A binder for this site on a Poaceae adenylyl-sulfate kinase faces a mixed surface, where nonpolar side chains from helices and strands lie beside acidic and basic ones. It has to cover the former without stranding charges away from water. All structures and effects on binding described here are computed, and none has been checked by experiment.

Target sequence: MSSTVPKSSNIFWHDCPVGKTDRQKLLKQKGCVVWITGLSGSGKSTLACTLGRELHTRGKLAYVLDGDNLRHGLNKDLGFKAEDRAENIRRVGEVAKLFADAGLVCIASLISPYRRDRESCRALLSDSSFIEVFLNMSLELCEARDPKGLYKLARAGKIKGKVCMMLGV

Starting binder, a 72-residue minibinder: MLEERIRAFEEVFEQFGMPGIRVRPGDDYAEARERFERRLRESGLSEIEQIVLRVIFDQLWLPVKQLAVERQ

Modelled complex:
Amino acid sequence: MSSTVPKSSNIFWHDCPVGKTDRQKLLKQKGCVVWITGLSGSGKSTLACTLGRELHTRGKLAYVLDGDNLRHGLNKDLGFKAEDRAENIRRVGEVAKLFADAGLVCIASLISPYRRDRESCRALLSDSSFIEVFLNMSLELCEARDPKGLYKLARAGKIKGKVCMMLGV
Amino acid sequence: MLEERIRAFEEVFEQFGMPGIRVRPGDDYAEARERFERRLRESGLSEIEQIVLRVIFDQLWLPVKQLAVERQ
Repeated sequence: MSSTVPKSSNIFWHDCPVGKTDRQKLLKQKGCVVWITGLSGSGKSTLACTLGRELHTRGKLAYVLDGDNLRHGLNKDLGFKAEDRAENIRRVGEVAKLFADAGLVCIASLISPYRRDRESCRALLSDSSFIEVFLNMSLELCEARDPKGLYKLARAGKIKGKVCMMLGV
Repeated sequence: MLEERIRAFEEVFEQFGMPGIRVRPGDDYAEARERFERRLRESGLSEIEQIVLRVIFDQLWLPVKQLAVERQ
């Protein structure tokens, strides 16, 4: 009662009649990935969420993949060792590729400063726009030097949206 | 380093073909934002790229100005 077939010989790529171009026409937008990385406390999650809101206001379908949020589900099996961080990045890249192929703007927010990891995600997305943003700046440092309290208000939710709204308060 | 962080902000825009997006200690935000918008509309960048750069400018301009002030 044994049927042994090599996995590689039985796994075929199946093409569906409705492709990426069709989905983008339906959505009236191009799928792409915005890949936001930076150090802890750099403001990358805030940037990702702000971008998501701005896109929504403009009628664009977007989805935020927050690396910390994914550790509550898709990546809950992953720790913080180097190989776990590499696997986290790989999974997020594969999910982002699927969202972009579906025609969405996928906003990925990750702690991943290593150039080679970012470059392998760019290779996965060769058929999609790939917009990389690296935040080499700590928002927490700016808050420590915030004599008018503008960043403290922003963290408390008193100032919404763009920086120009913060200055208008 | 303060200078590295200020350069990091400027370099984001340079990577998109928009050199000279600087934040000086004496800059007025509204004037800087208006100049940025004009440069952005002339950039030839995609709609999504322009939205990304607007969000970056709006979120990080004030922190970078504070760093530029402290550099003096």

Each design edits the incumbent, the best binder so far, and is compared with it.

The first design changes Phe16 to Met, Ile48 to Phe, Ile51 to Trp and Leu62 to Trp. Phe16 rests on target Ile131, Ile48 on target Cys32, Lys60, Val105 and Ile131, and Ile51 on target Glu54, Leu55 and Arg58; Leu62 has no lasting contact. The design ranks far worse and yields no reliable binding geometry. Crowding by the larger rings is plausible, but no edit is isolated.

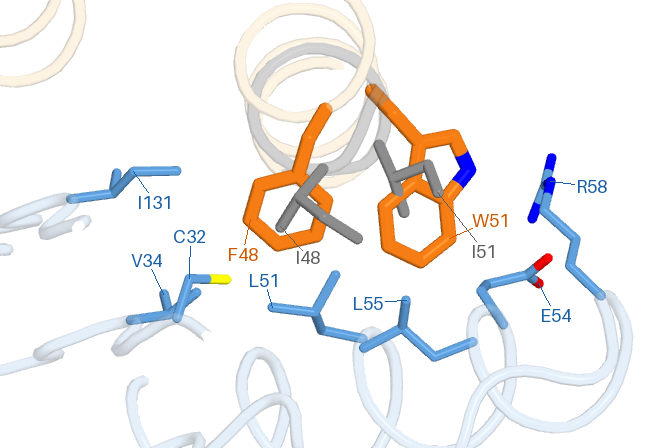
Ile48 to Phe and Ile51 to Trp near target Cys32, Leu55 and Arg58, with old side chains gray, new ones orange and target residues blue. Each close-up shows one of several predicted models, with close polar atoms joined by dashes; the text counts only contacts that most of the models share.

The next design combines Ala8 to Leu, Phe16 to Leu and Leu67 to Ala. Ala8 grazes target Asn136, Phe16 meets target Ile131, and Leu67 is off the interface. The calculation disfavors it. Leu8 reaches target Leu135 and Asn136 and Leu16 keeps its partner, but the binder moves and its Arg5 leaves target Leu141, which may offset the gain.

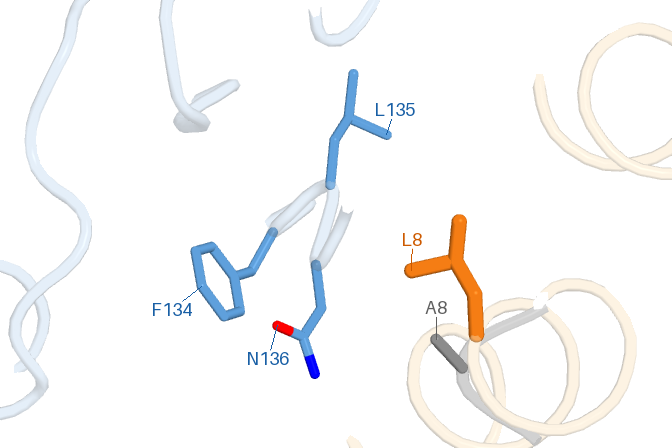
Ala8 to Leu beside target Phe134, Leu135 and Asn136.

Ile51 to Glu places an acid where the binder lies against target Glu54, Leu55 and Arg58. The ranking is essentially unchanged. The binder resettles, and Glu51 forms a salt bridge with target Arg58, apparently an even trade for the nonpolar contact.

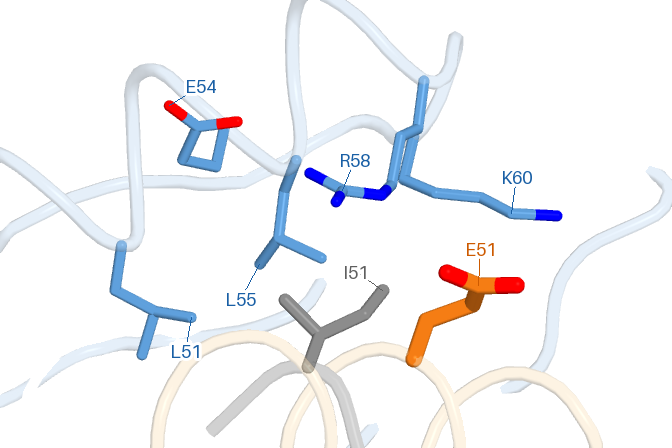
Ile51 to Glu with target Glu54, Leu55, Arg58 and Lys60.

Ile48 to Phe is then tried alone, replacing the side chain seated among target Cys32, Lys60, Val105 and Ile131. This ranks worse. The ring reaches target Val34 and Leu55 but leaves Lys60, and binder Val52 loses target Val34, suggesting that the ring displaces a neighbor from an already filled space.

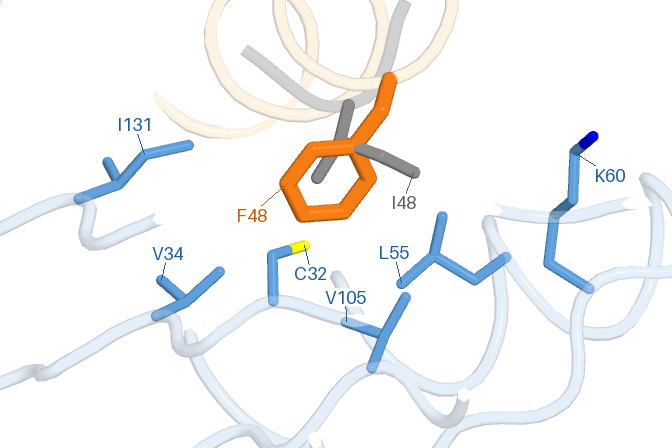
Ile48 to Phe among target Cys32, Val34, Leu55, Val105 and Ile131.

Another design joins Tyr29 to Ile, Ile51 to Asp and Asp58 to Tyr. Only Ile51 has steady partners, target Glu54, Leu55 and Arg58. The calculation shows no real preference. In a shifted complex, Asp51 pairs with target Lys60 and the other new residues stay clear. The nearby basic groups again seem to accommodate an acid.

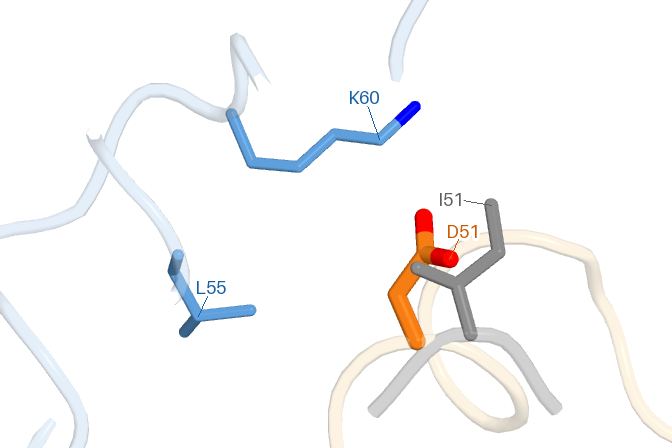
Ile51 to Asp near target Leu55 and Lys60, with the old binder superposed on the new pose.

Glu47 to Ser replaces the binder's salt-bridge partner for target Lys60. The edit is disfavored. Ser47 only brushes the lysine and the binder moves, so the charge pair probably helps position this end of the third helix.

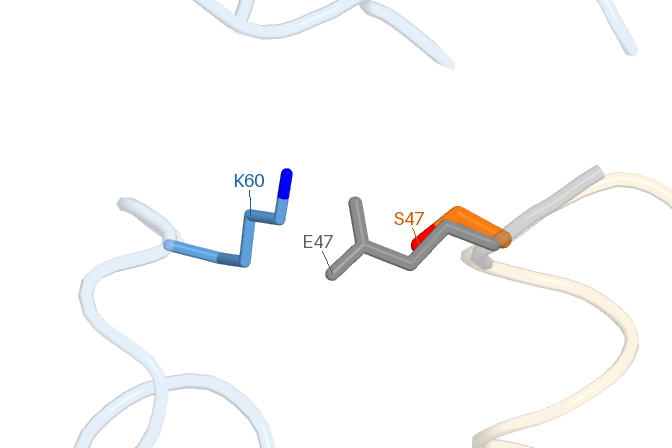
Glu47 to Ser beside target Lys60.

Tyr29 to Val, Ile48 to Trp and Val55 to Leu come next. Tyr29 is off the interface, Ile48 occupies the patch around target Cys32 and Val105, and Val55 meets target Leu47, Thr50, Leu51 and Glu54. The result ranks far worse, with no dependable placement of the binder. Excess bulk at position 48 would fit the phenylalanine result, though the other edits may contribute.

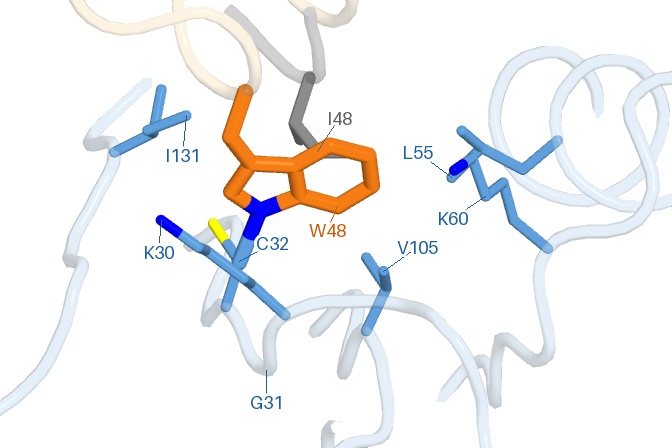
Ile48 to Trp near target Cys32, Leu55, Val105 and Ile131.

One design makes the edits Glu49 to Tyr, Val55 to Tyr, Gln59 to Tyr and Leu62 to Tyr. Glu49 contacts target Ile131, Val55 the helix around target Thr50, and Gln59 target Leu47; Leu62 is free. It ranks level with the incumbent. Tyr49 hydrogen-bonds to target Ser129 and the Phe130 backbone, Tyr55 to target Thr50, and Tyr59 to the target Gly43 backbone. These bonds may merely repay the cost of removing polar groups from water, and the repositioned binder loses the contact between its Ile48 and target Cys32.

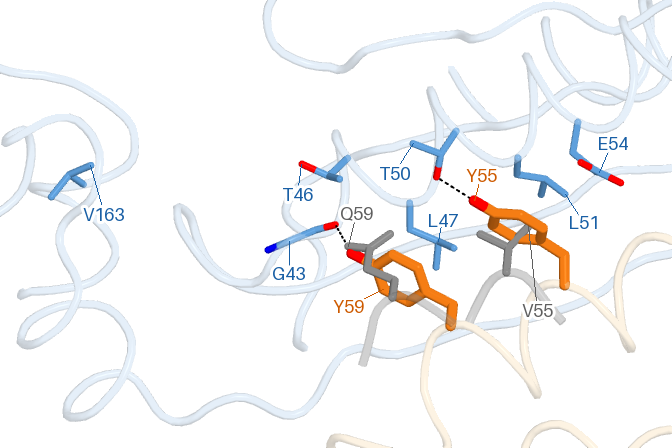
Val55 to Tyr and Gln59 to Tyr along target Gly43, Leu47, Thr50 and Glu54.

Ile48 to Lys, Val55 to His and Leu62 to Val alter the contacts around target Val105 and target Leu51, plus an unengaged position. The calculation strongly disfavors the set and finds no trustworthy complex. A positive charge in a nonpolar patch beside target Lys60 is a likely, though unisolated, cause.

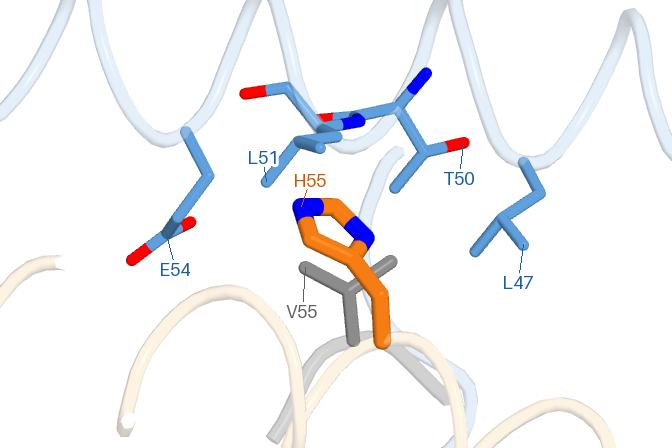
Val55 to His near target Leu47, Thr50, Leu51 and Glu54, with the variant superposed on the earlier pose.

Gln59 to Glu adds a charge to a side chain lying on target Leu47. The edit is favored and enters the incumbent. Glu59 makes only glancing contact with target Leu47 and Thr50, which does not explain the gain.

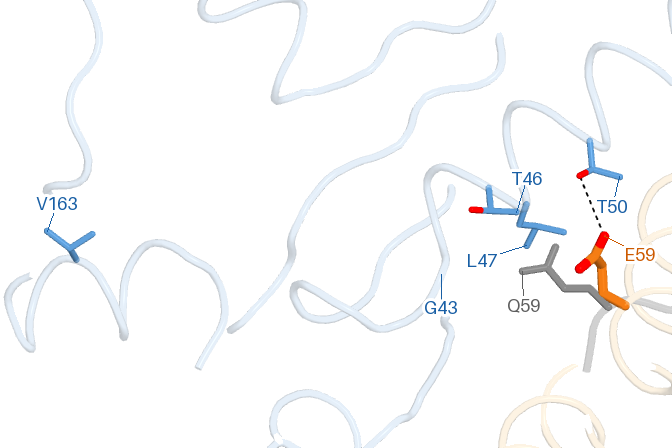
Gln59 to Glu near target Thr46, Leu47 and Thr50.

The following design has Glu11 to Gly, Gln15 to Ser and Val55 to Ala. In the incumbent, Glu11 hydrogen-bonds to target Asn136, Gln15 to the target Phe134 backbone, and Val55 touches target Thr50, Leu51 and Glu54. It ranks far worse. Gly11 and Ser15 lose their partners, Ala55 just skims target Leu47, and binder Glu4 releases target Ser138. The first helix seems to lose its polar anchors, and glycine may also destabilize it.

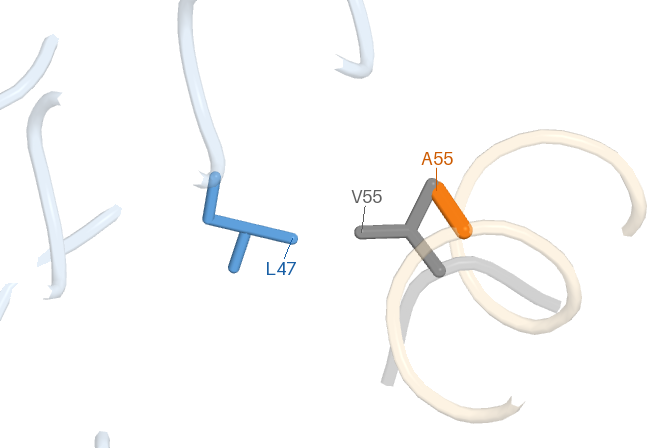
Val55 to Ala near target Leu47, with the old binder superposed on the new pose.

Gln15 to Thr, Glu47 to Gln and Arg54 to Asp affect, respectively, the bond to target Phe134, the salt bridge to target Lys60 and a like-charge approach to target Arg58. The design is disfavored. Asp54 now pairs with target Arg58, but Thr15 is disengaged and Gln47 holds the lysine by a hydrogen bond alone. Those losses probably outweigh the new pair.

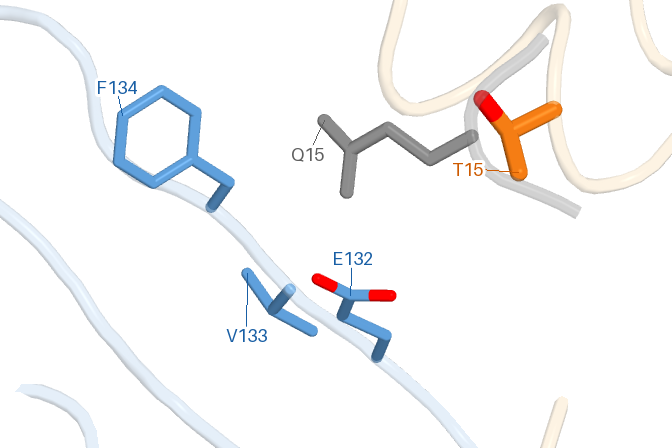
Gln15 to Thr beside target Glu132, Val133 and Phe134.

Glu4 to Ala, Glu11 to Leu, Ile51 to Tyr and Glu59 to Lys are made together. Glu4 bonds to target Ser138 and Glu11 to target Asn136, Ile51 covers target Leu55 and Arg58, and Glu59 grazes target Leu47 and Thr50. This ranks far worse. Tyr51 bonds to the backbone of target Glu54 and Lys59 pairs with its side chain, but binder residues 4, 11 and 15 lose their original hydrogen bonds. Disruption along the first helix may again be the cost.

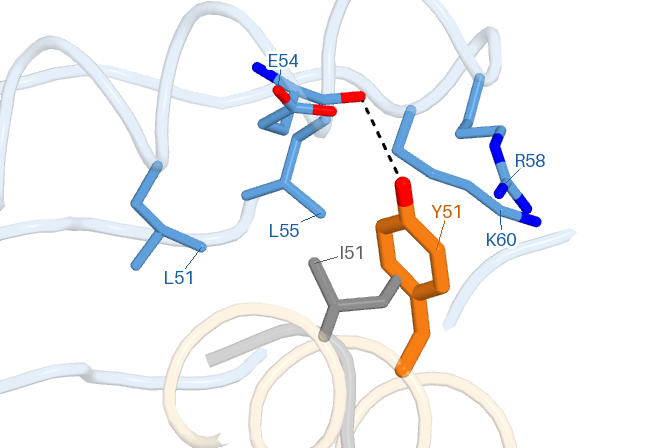
Ile51 to Tyr among target Glu54, Leu55, Arg58 and Lys60.

A further design carries Glu4 to Gln, Phe9 to Tyr, Arg54 to Leu and Ile56 to Val. Glu4 engages target Ser138 and Leu141, Phe9 brushes target Met137, Arg54 lies near target Arg58, and Ile56 meets target Leu47. The calculation favors it, and all these edits are retained. Tyr9 rests against target Leu135 and Met137, Leu54 removes the like-charge pairing, and Val56 keeps its partner, while Gln4 gives up the hydrogen bonds. Fuller packing and reduced repulsion could each contribute.

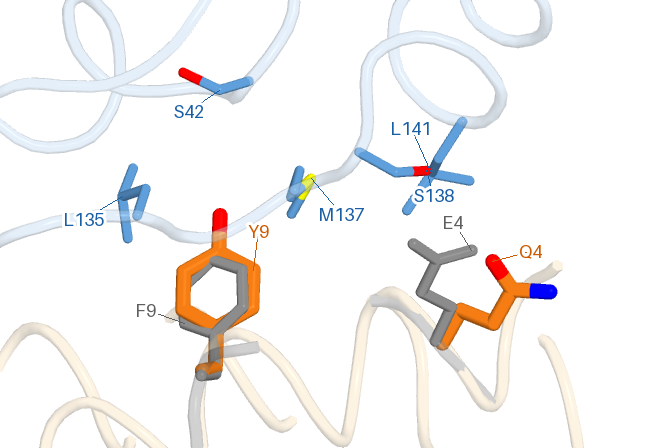
Glu4 to Gln and Phe9 to Tyr near target Leu135, Met137, Ser138 and Leu141.

Met1 to Ile, Gln15 to Leu, Phe16 to Leu and Ile48 to Glu follow. The old residues contact, in order, target Leu141 and Ala144, Phe134, Ile131 and Val133, and the patch around Cys32. The design is strongly disfavored. The binder docks differently: positions 1, 15 and 16 disengage, and Glu48 bonds to target Lys60 and the Lys30 backbone. The acid plausibly seeks polar partners at the expense of the nonpolar patch.

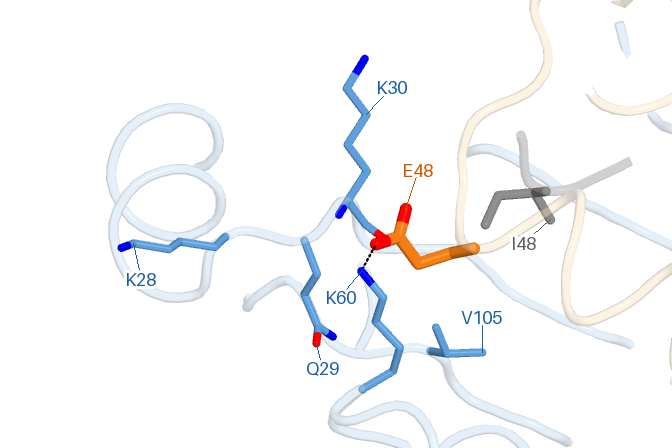
Ile48 to Glu near target Gln29, Lys30, Lys60 and Val105, with the old binder superposed on the new pose.

Glu49 to Arg, Val55 to Ala and Leu62 to Arg change a contact with target Ile131, another with the helix around target Thr50, and a free position. The design ranks better and becomes the incumbent. Arg49 stays on target Ile131, Ala55 keeps target Thr50 and Leu51, Arg62 skims target Thr46 and Thr50, and binder Glu59 settles against target Thr46 and Leu47. Alanine may let the helices approach more closely, but it also appeared in a much poorer design and cannot take sole credit.

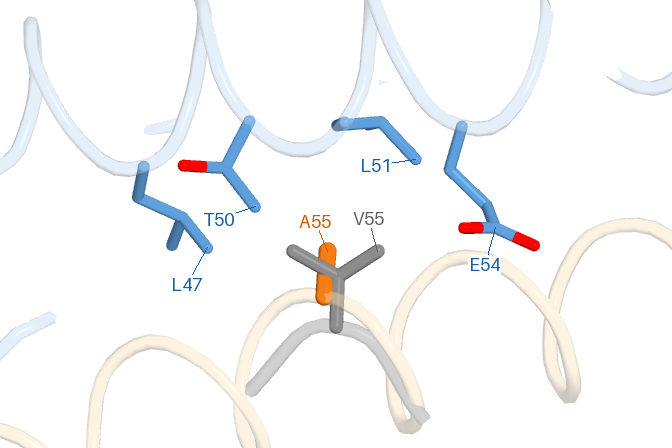
Val55 to Ala facing target Leu47, Thr50, Leu51 and Glu54.

This design is the best overall, ranking far above the start with a confidently predicted interface. It carries Glu4 to Gln, Phe9 to Tyr, Glu49 to Arg, Arg54 to Leu, Val55 to Ala, Ile56 to Val, Gln59 to Glu and Leu62 to Arg.

Final sequence: MLEQRIRAYEEVFEQFGMPGIRVRPGDDYAEARERFERRLRESGLSEIRQIVLLAVFDELWRPVKQLAVERQ

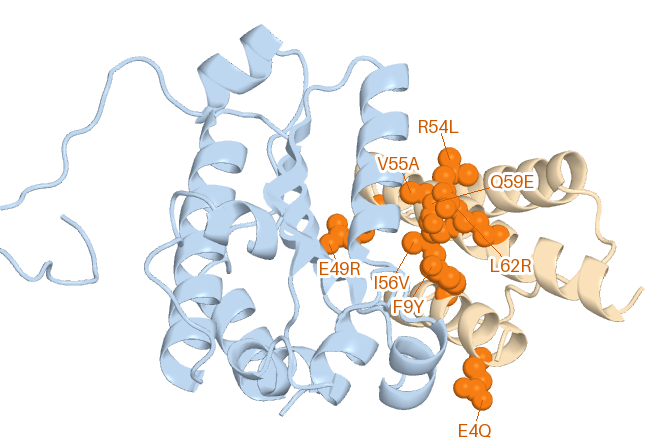
The final complex, with the target pale blue, the binder pale orange and side chains differing from the start as orange spheres.

The predictions favor a binder whose third helix presents compact nonpolar side chains: Ile48 against target Cys32, Val105 and Ile131, and Val52, Ala55 and Val56 along target Val34, Leu51 and Leu47. Acids suit binder position 47, opposite target Lys60, and position 59, beside target Thr50, while position 51 accepts isoleucine or an acid. On the first helix, the best design lays Tyr9 and Phe16 over the target stretch from Ile131 to Met137 and keeps Glu11 and Gln15 for hydrogen bonds to target Asn136 and the Phe134 backbone, although none of these was tested alone. The calculations argue against bulk or charge at position 48, removing the acid at 47, and shedding the first helix's hydrogen bonds wholesale. Added polar contacts alone do not reliably improve predicted binding.